The target is RNA polymerase subunit sigma-70 from Bacilli, and the sequence used here may be a single domain of it. Its binding site combines a helical face, where hydrophobic and charged side chains mingle, with neighbouring strands and loops.

Target sequence: MPRVSKSTRRMQVRSDLINHLKQNKMTTAYWYDLVEDYMKFWDLKEELQTSIRTKGAMIWVENGNQKFYKKNDAVVELPKISKRMGEILDKLDIAWRVENEGKDEGDDV

The starting design is a 92-residue minibinder: QLDLFLFFDDFDDNDDVLDYANYATTVIIQAFEKKMSEINGDDDDEEEKVRRFADDAFDEYFDIADEIFNARSKKDRRRLIRELHDFIIELS

Co-folded model of the target and the binder:
Amino acid sequence: MPRVSKSTRRMQVRSDLINHLKQNKMTTAYWYDLVEDYMKFWDLKEELQTSIRTKGAMIWVENGNQKFYKKNDAVVELPKISKRMGEILDKLDIAWRVENEGKDEGDDV
Amino acid sequence: QLDLFLFFDDFDDNDDVLDYANYATTVIIQAFEKKMSEINGDDDDEEEKVRRFADDAFDEYFDIADEIFNARSKKDRRRLIRELHDFIIELS
Repeated sequence: MPRVSKSTRRMQVRSDLINHLKQNKMTTAYWYDLVEDYMKFWDLKEELQTSIRTKGAMIWVENGNQKFYKKNDAVVELPKISKRMGEILDKLDIAWRVENEGKDEGDDV
Repeated sequence: QLDLFLFFDDFDDNDDVLDYANYATTVIIQAFEKKMSEINGDDDDEEEKVRRFADDAFDEYFDIADEIFNARSKKDRRRLIRELHDFIIELS
């Protein structure tokens, strides 16, 4: 198996977020609760991706004499989860603070 | 196609990115259905190829979309949104 286990990836993601909080002195319970909320969405994202991996993005359905493909519900849920996770990262000041100061190679138009 | 996405001025709003993601999903499903409709008779090998096309397209789409929502810089986010747009255009 060339890749790291799910539990190890989860710990690494959580550790990175906790280290960010500590480095920025965001160490009250409110901030740690946001990290735990992020990890709950992370778990849900993994579950939905597993559904697509095991069932496929398009699922074969037989309903009486009708046989057709329909989308796996996970394909519409995943971007909503990613959006929620990104919003938590915004609250943790991870995604935007450095770039909102105009430091991204000086070509912010 | 949404005018909002053509101008890229509003891609700071996560709701606009989500709307574009839903559009991308629709484009992939339409491409899947078109390819399925072009299969002659009961060709299990071709059907599996089209099903894998959809799996691969959604996988790439989700990778890009996830990176957009988790981008750490405005520059990276705009680059990724352009990448998603190019991906959708190639599918269309």

Whether a swap strengthens, weakens or maintains binding is computed rather than measured, as is every structure. The binder initially uses its second and third helices to cover the target's strand residues M58 and Y69 and its helical surface from V75 to K83. Each design is made from the baseline, meaning the best design so far, and swaps always refer to the binder.

The first design combines S73R, in the loop after helix 3, with D76V in helix 4. Neither original residue has a steady contact with the target. The variant is predicted to bind more strongly than the starting design. R73 lies against the target's D104 and forms a salt bridge with it, while V76 finds no partner. The new charge pair is a plausible cause, although the swaps are not tested apart. Both enter the baseline.

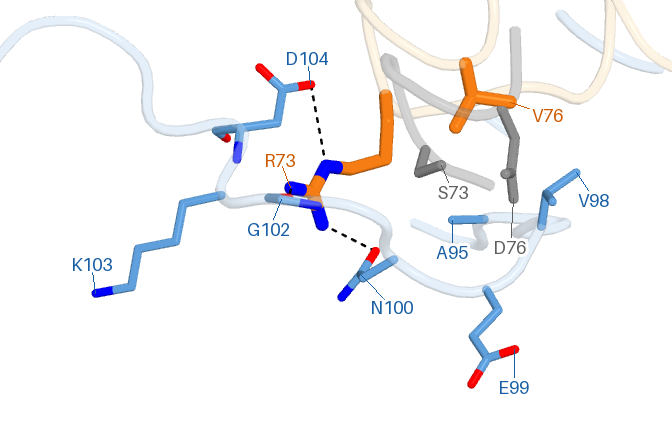
S73R and D76V near target residues including E99, K103 and D104, with old side chains gray, new ones orange and the target's residues blue. Only one of the repeated predictions is pictured each time, with dashes for its possible hydrogen bonds; some don't hold up in repeat predictions, and the text doesn't count them.

Next come L18M in helix 2 and R51H in helix 3. L18 rests on the target's P79, K80 and K83, and R51 leans on and hydrogen-bonds to the target's Y69. Should the binder carry both swaps, its affinity is expected to fall sharply. Yet M18 and H51 keep those interactions, and H51 also reaches the target's M58, so the contacts do not explain the loss.

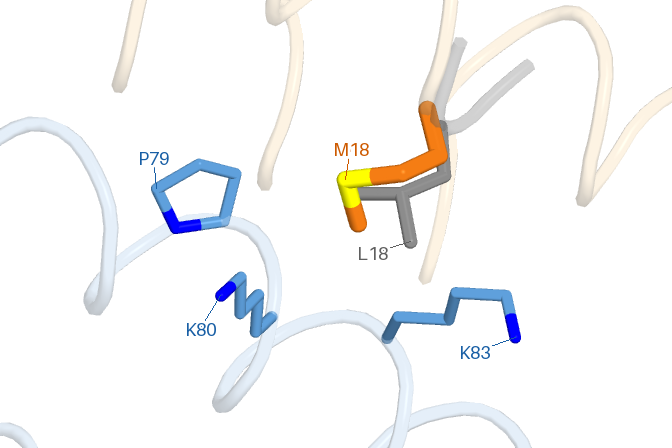
L18M beside the target's P79, K80 and K83.

N70S and R73L change a helix 3 asparagine that grazes the target's G86 and L89, and the arginine paired with the target's D104. Judged against the baseline, the modelled hold is far looser. The binder sits differently, with S70 brushing the target's V13 and L73 making no lasting contact. Leucine cannot form a salt bridge, which may account for part of the decline.

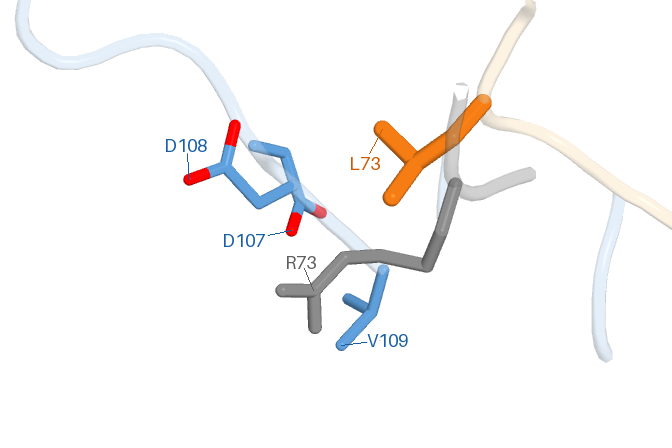
R73L with the target's D107, D108 and V109, the old binder laid onto the new pose.

I29V and F62L each shrink a hydrophobic side chain. I29, in helix 2, meets the target's M58 and K71, while F62, in helix 3, covers the target's I52, V75, L78 and P79. The model reports improved binding. V29 keeps the same partners and L62 gives up only I52, while the binder's R73 no longer lies against the target's D104. Smaller groups may let the helices settle more comfortably, but neither swap can be credited alone. Both are carried forward, and in this new baseline R73 pairs with the target's D107.

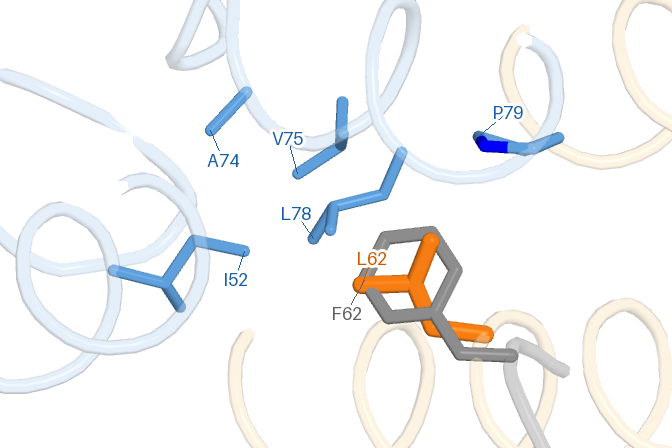
F62L among the target's I52, V75, L78 and P79.

The following design carries F69N and K75H. The binder's F69, in helix 3, lies across the target's P79, S82 and K83, and K75, in helix 4, skims the target's D107 and D108. This variant is computed to bind much less strongly than the baseline. N69 stays against S82 and K83 and hydrogen-bonds to S82, but leaves P79. Farther away, the binder's E47 and R51 lose some of their contact with the target's Y69. A small polar amide may be a poor substitute for a nonpolar group over the proline ring.

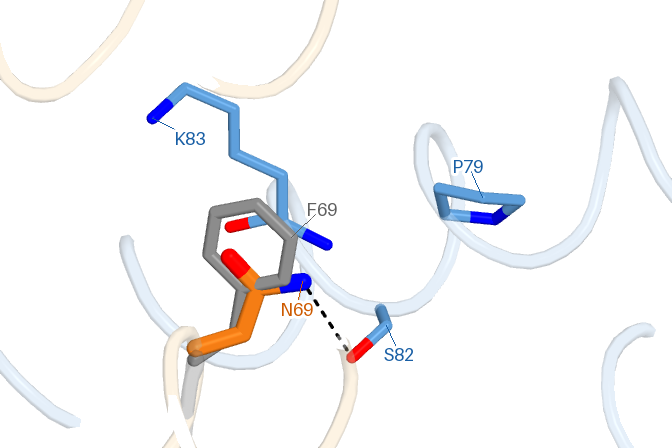
F69N facing the target's P79, S82 and K83.

F69Q replaces the same ring, together with D59N at a helix 3 position that only brushes the target's I52. With these swaps, predicted affinity drops steeply. N59 still brushes I52, but Q69 has no stable partner, the binder shifts, and its L62 comes off the target's V75. Again, a polar side chain at position 69 seems to leave this part of the helix poorly anchored.

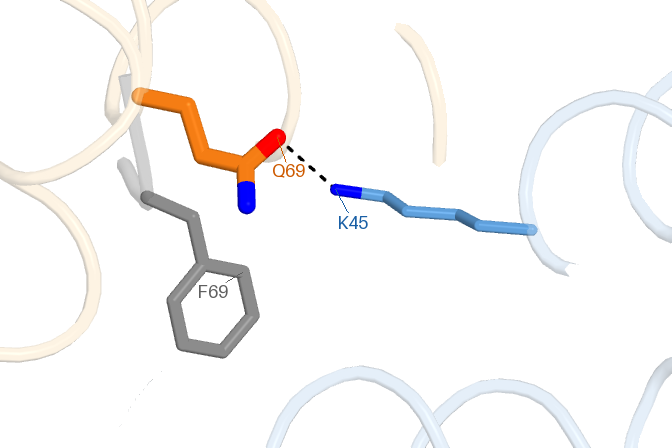
F69Q and the target's K45, with the old binder superimposed on the new pose.

L18D and F69L alter two residues that both touch the target's P79 and K83. Compared with the baseline, the computed grip is much weaker. D18 scarcely reaches the target's K80, L69 meets only the target's S82, and the salt bridge from the binder's D15 to K83 disappears. Nearby lysines might seem to invite an aspartate, but leucine probably suits the proline and the lysines' hydrocarbon stems, which a short, charged group covers poorly.

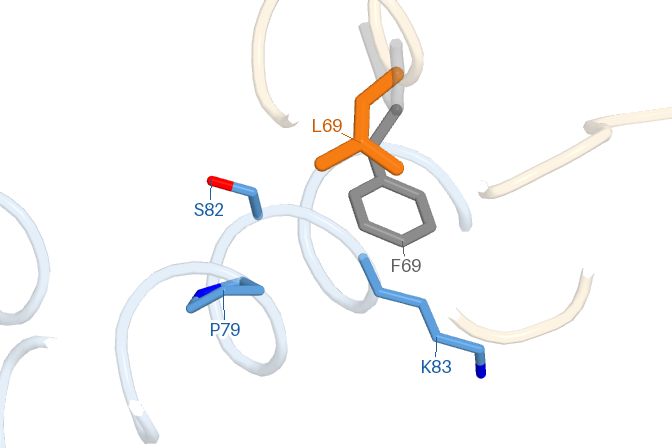
F69L, made alongside L18D, near the target's P79, S82 and K83.

F69L now appears with K75G, which removes the lysine lightly touching the target's D107 and D108. The prediction is essentially unaltered binding, and the baseline stays as it is. L69 rests on the target's P79, G75 has no steady contact, and the binder's T25 and Y61 gain contacts with the target's K71 and V75, respectively. An aromatic ring at position 69 thus appears dispensable in this setting, perhaps because leucine still covers the proline. That casts suspicion on L18D in the previous design.

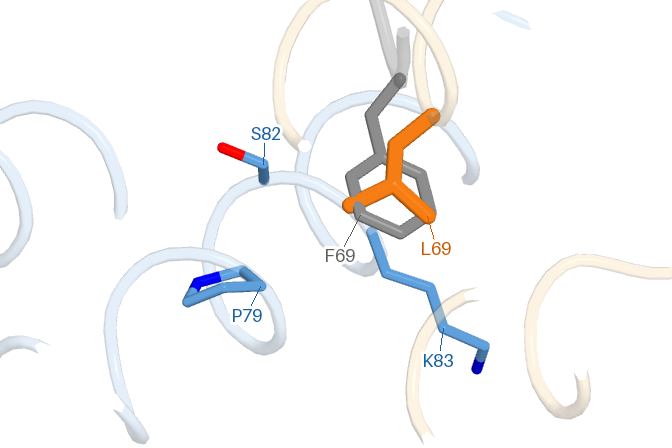
F69L, made alongside K75G, near the target's P79, S82 and K83.

R72V and R73H replace the loop arginines, which form salt bridges with the target's D90 and D107, respectively. The variant is predicted to bind far more weakly than the baseline. It cannot be placed reliably on the target, so its new contacts are unknown. Valine is uncharged and histidine mostly so, making lost attraction to the aspartates a reasonable guess.

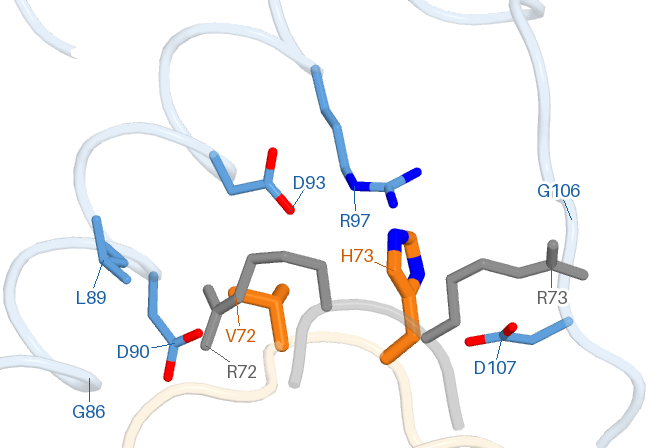
R72V and R73H laid onto the earlier design's pose, near the target's D90, D93 and D107.

F58Y and F69E both fall in helix 3. F58 nestles against the target's A57, M58 and V75, while F69 covers the target's P79, S82 and K83. If the binder takes on this pair, its affinity is expected to fall a long way. The pose shifts: Y58 trades M58 for the target's I52, E69 forms a salt bridge with the target's K45, and the binder's E47 lets go of the target's Y69. The new charge pair apparently cannot repay the packing given up.

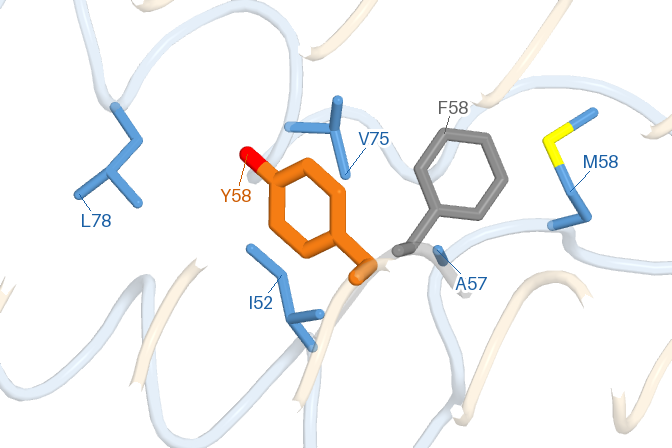
F58Y among the target's I52, A57, M58 and V75.

Another design joins F58L to R73I, changing the ring on the target's A57, M58 and V75 and the arginine on the target's D107. Set against the baseline, its predicted hold is far looser. No trustworthy binding arrangement emerges. A smaller side chain in the hydrophobic patch and a missing loop charge could each contribute.

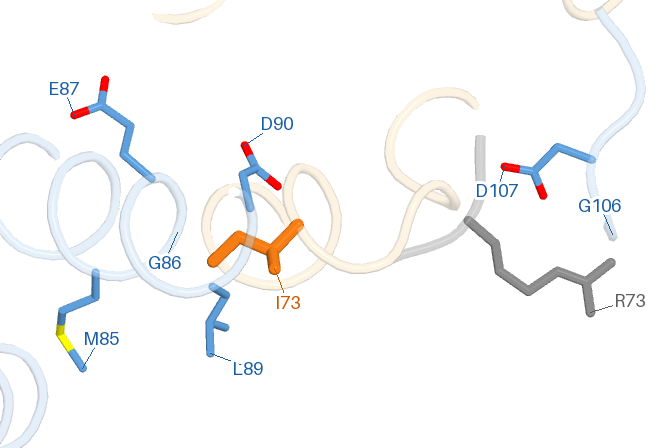
R73I placed on the earlier design's pose, with target residues including L89, D90 and D107.

F69L is then paired with R73Y, at positions that contact the target's helix around P79 and the target's D107, respectively. The calculation gives severely impaired binding. L69 keeps P79, and Y73 lies against the target's E99 and D104 without a salt bridge. Since F69L is tolerated beside K75G, the loss of arginine is the likelier cause: this acidic stretch seems to need positive charge more than bulk.

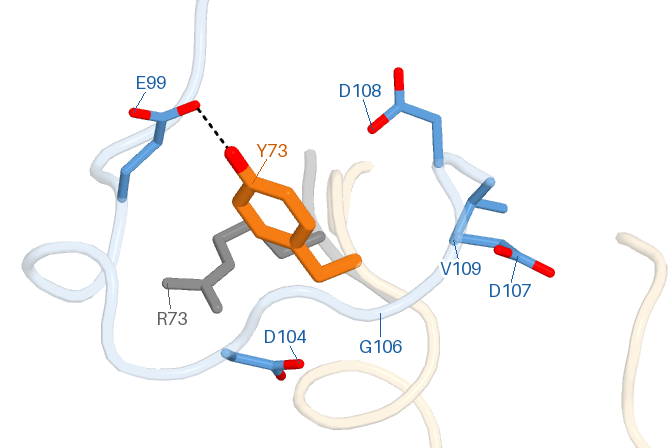
R73Y near the target's E99, D104 and D107.

L18D returns with Y61I. L18 sits on the target's P79, K80 and K83, while Y61, in helix 3, touches P79 and hydrogen-bonds to the backbone of the target's V75. In the model, this variant binds much less strongly than the baseline. D18 makes only glancing contact with P79 and K80, and I61 has no steady partner. Both swaps take cover away from the proline, and isoleucine has no hydroxyl to offer the backbone, so the damage may be shared.

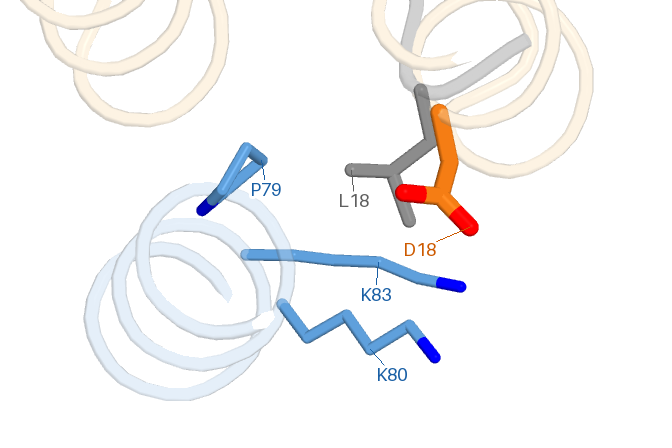
L18D beside the target's P79, K80 and K83.

F58P and R73K revisit the phenylalanine lying on the target's A57, M58 and V75 and the arginine paired with the target's D107. With both in place, affinity is expected to drop sharply. The variant has no dependable pose from which to read contacts. Lysine preserves the positive charge, whereas proline removes the aromatic ring and tends to disrupt a helix, so F58P is the likelier cause, though it is not isolated.

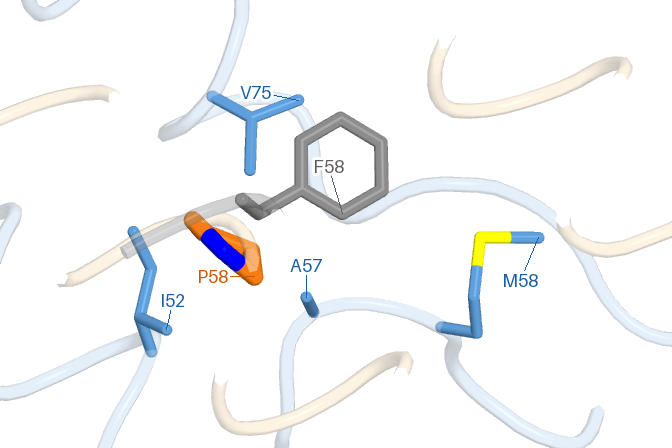
F58P laid onto the earlier design's pose, near the target's I52, A57, M58 and V75.

D55A and Y61G change helix 3 residues that hydrogen-bond to the target's backbone, at A57 and V75 respectively. Judged against the baseline, the predicted hold is looser. A55 just grazes A57 and G61 makes no lasting contact. Elsewhere, the binder's A21 reaches the target's P79, and the backbone of its R72 hydrogen-bonds to the target's R97, though this brings like charges close. These adjustments may partly cushion the lost bonds.

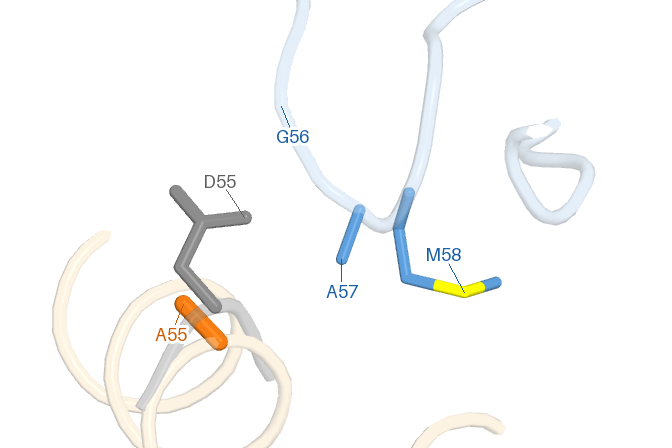
D55A next to the target's G56, A57 and M58.

D15M and R51S act on separate parts of the site. D15, in helix 2, forms a salt bridge with the target's K83, and R51 bonds to and lies against the target's Y69. The model returns greatly impaired binding. M15 finds no regular partner and S51 hardly reaches Y69. As the binder shifts, its N14 also leaves K83 and its E47 leaves Y69. Weakening both anchors at once probably unsettles the whole interface.

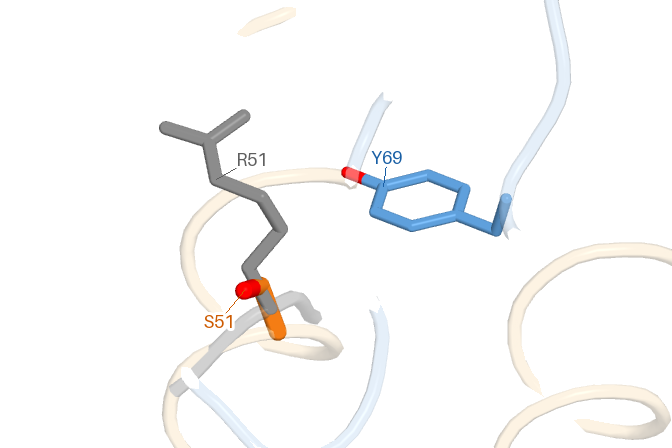
R51S beside the target's Y69.

F58L and F69L exchange two helix 3 rings for leucine, one on the target's A57, M58 and V75, the other on the target's P79, S82 and K83. The variant is computed to bind far less strongly than the baseline. Its position on the target is too uncertain to assign contacts. Given that F69L can be tolerated, position 58 may need its ring, or the two reductions may be too much together.

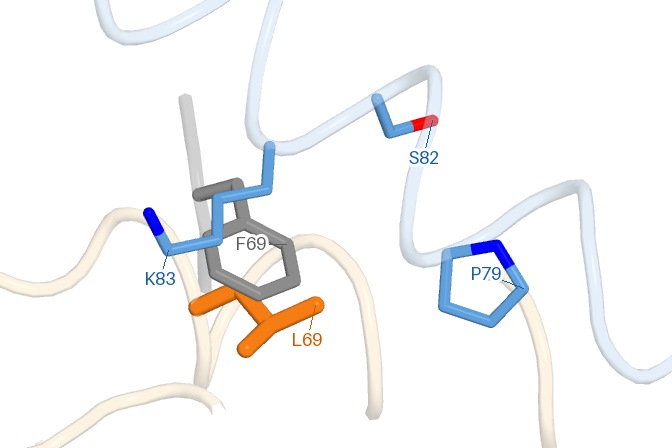
F69L placed on the earlier design's pose, near the target's P79, S82 and K83.

N14D and D15K alter neighbours in helix 2, where N14 rests against the target's K83 and D15 forms a salt bridge with it. Should the binder carry both, its predicted affinity holds roughly steady, and the baseline is kept. D14 pairs with the target's K83 and R84, though it sits near the like-charged E87, and K15 has no steady partner. The binder's L18 loses its contacts while its V17 takes up the target's P79 and K83. The acid at position 14 seems to stand in for the one removed next door.

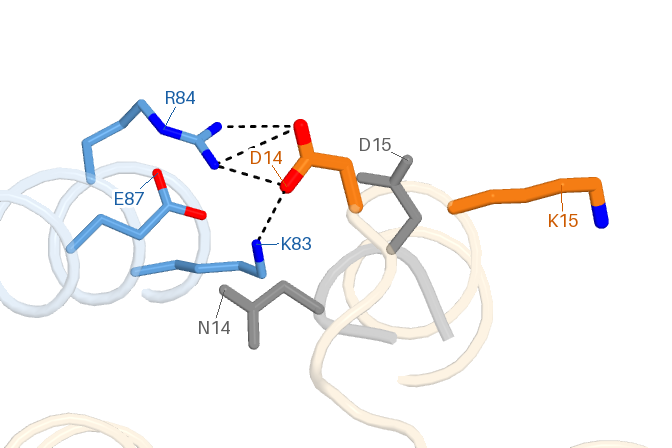
N14D and D15K near the target's K83, R84 and E87, with the old binder laid onto the new pose.

The best design overall carries I29V, F62L, S73R and D76V. It is predicted to bind more strongly than the starting design, and its interface is modelled with confidence.

Final sequence: QLDLFLFFDDFDDNDDVLDYANYATTVIVQAFEKKMSEINGDDDDEEEKVRRFADDAFDEYLDIADEIFNARRKKVRRRLIRELHDFIIELS

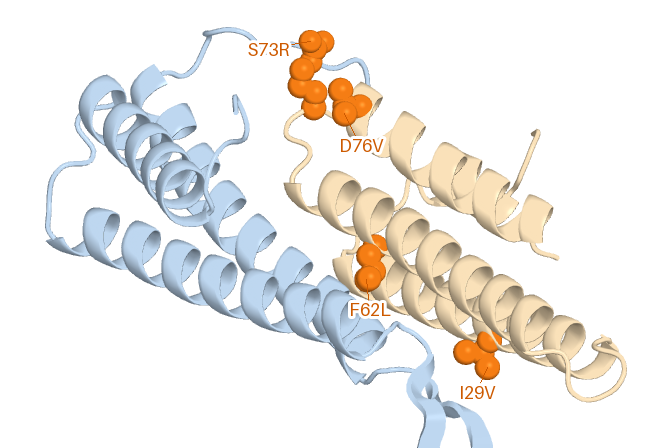
The whole final complex, with the target pale blue, the binder pale orange and the side chains that differ from the start as orange spheres.

Against this target, the predictions favor a hydrophobic centre with matched charges around it. On the binder, that means phenylalanine at 58 against the target's A57, M58 and V75, and nonpolar cover for the target's P79 from leucines at 18 and 62 and phenylalanine at 69, where leucine can sometimes serve. Bigger is not always better, since the binder's V29 and L62 are together preferred to the bulkier originals.

Around that centre, the favored binder keeps D55 and Y61 for hydrogen bonds to the target's backbone, E47 and R51 for the target's Y69, and an acid at 14 or 15 for the target's K83. Its arginines at 72 and 73 meet the target's D90 and acidic tail. Although every swap is judged as half of a pair, the predictions argue against polar or acidic side chains at binder position 69, aspartate at 18, replacing the ring at 58 or 61, and removing the loop's positive charge.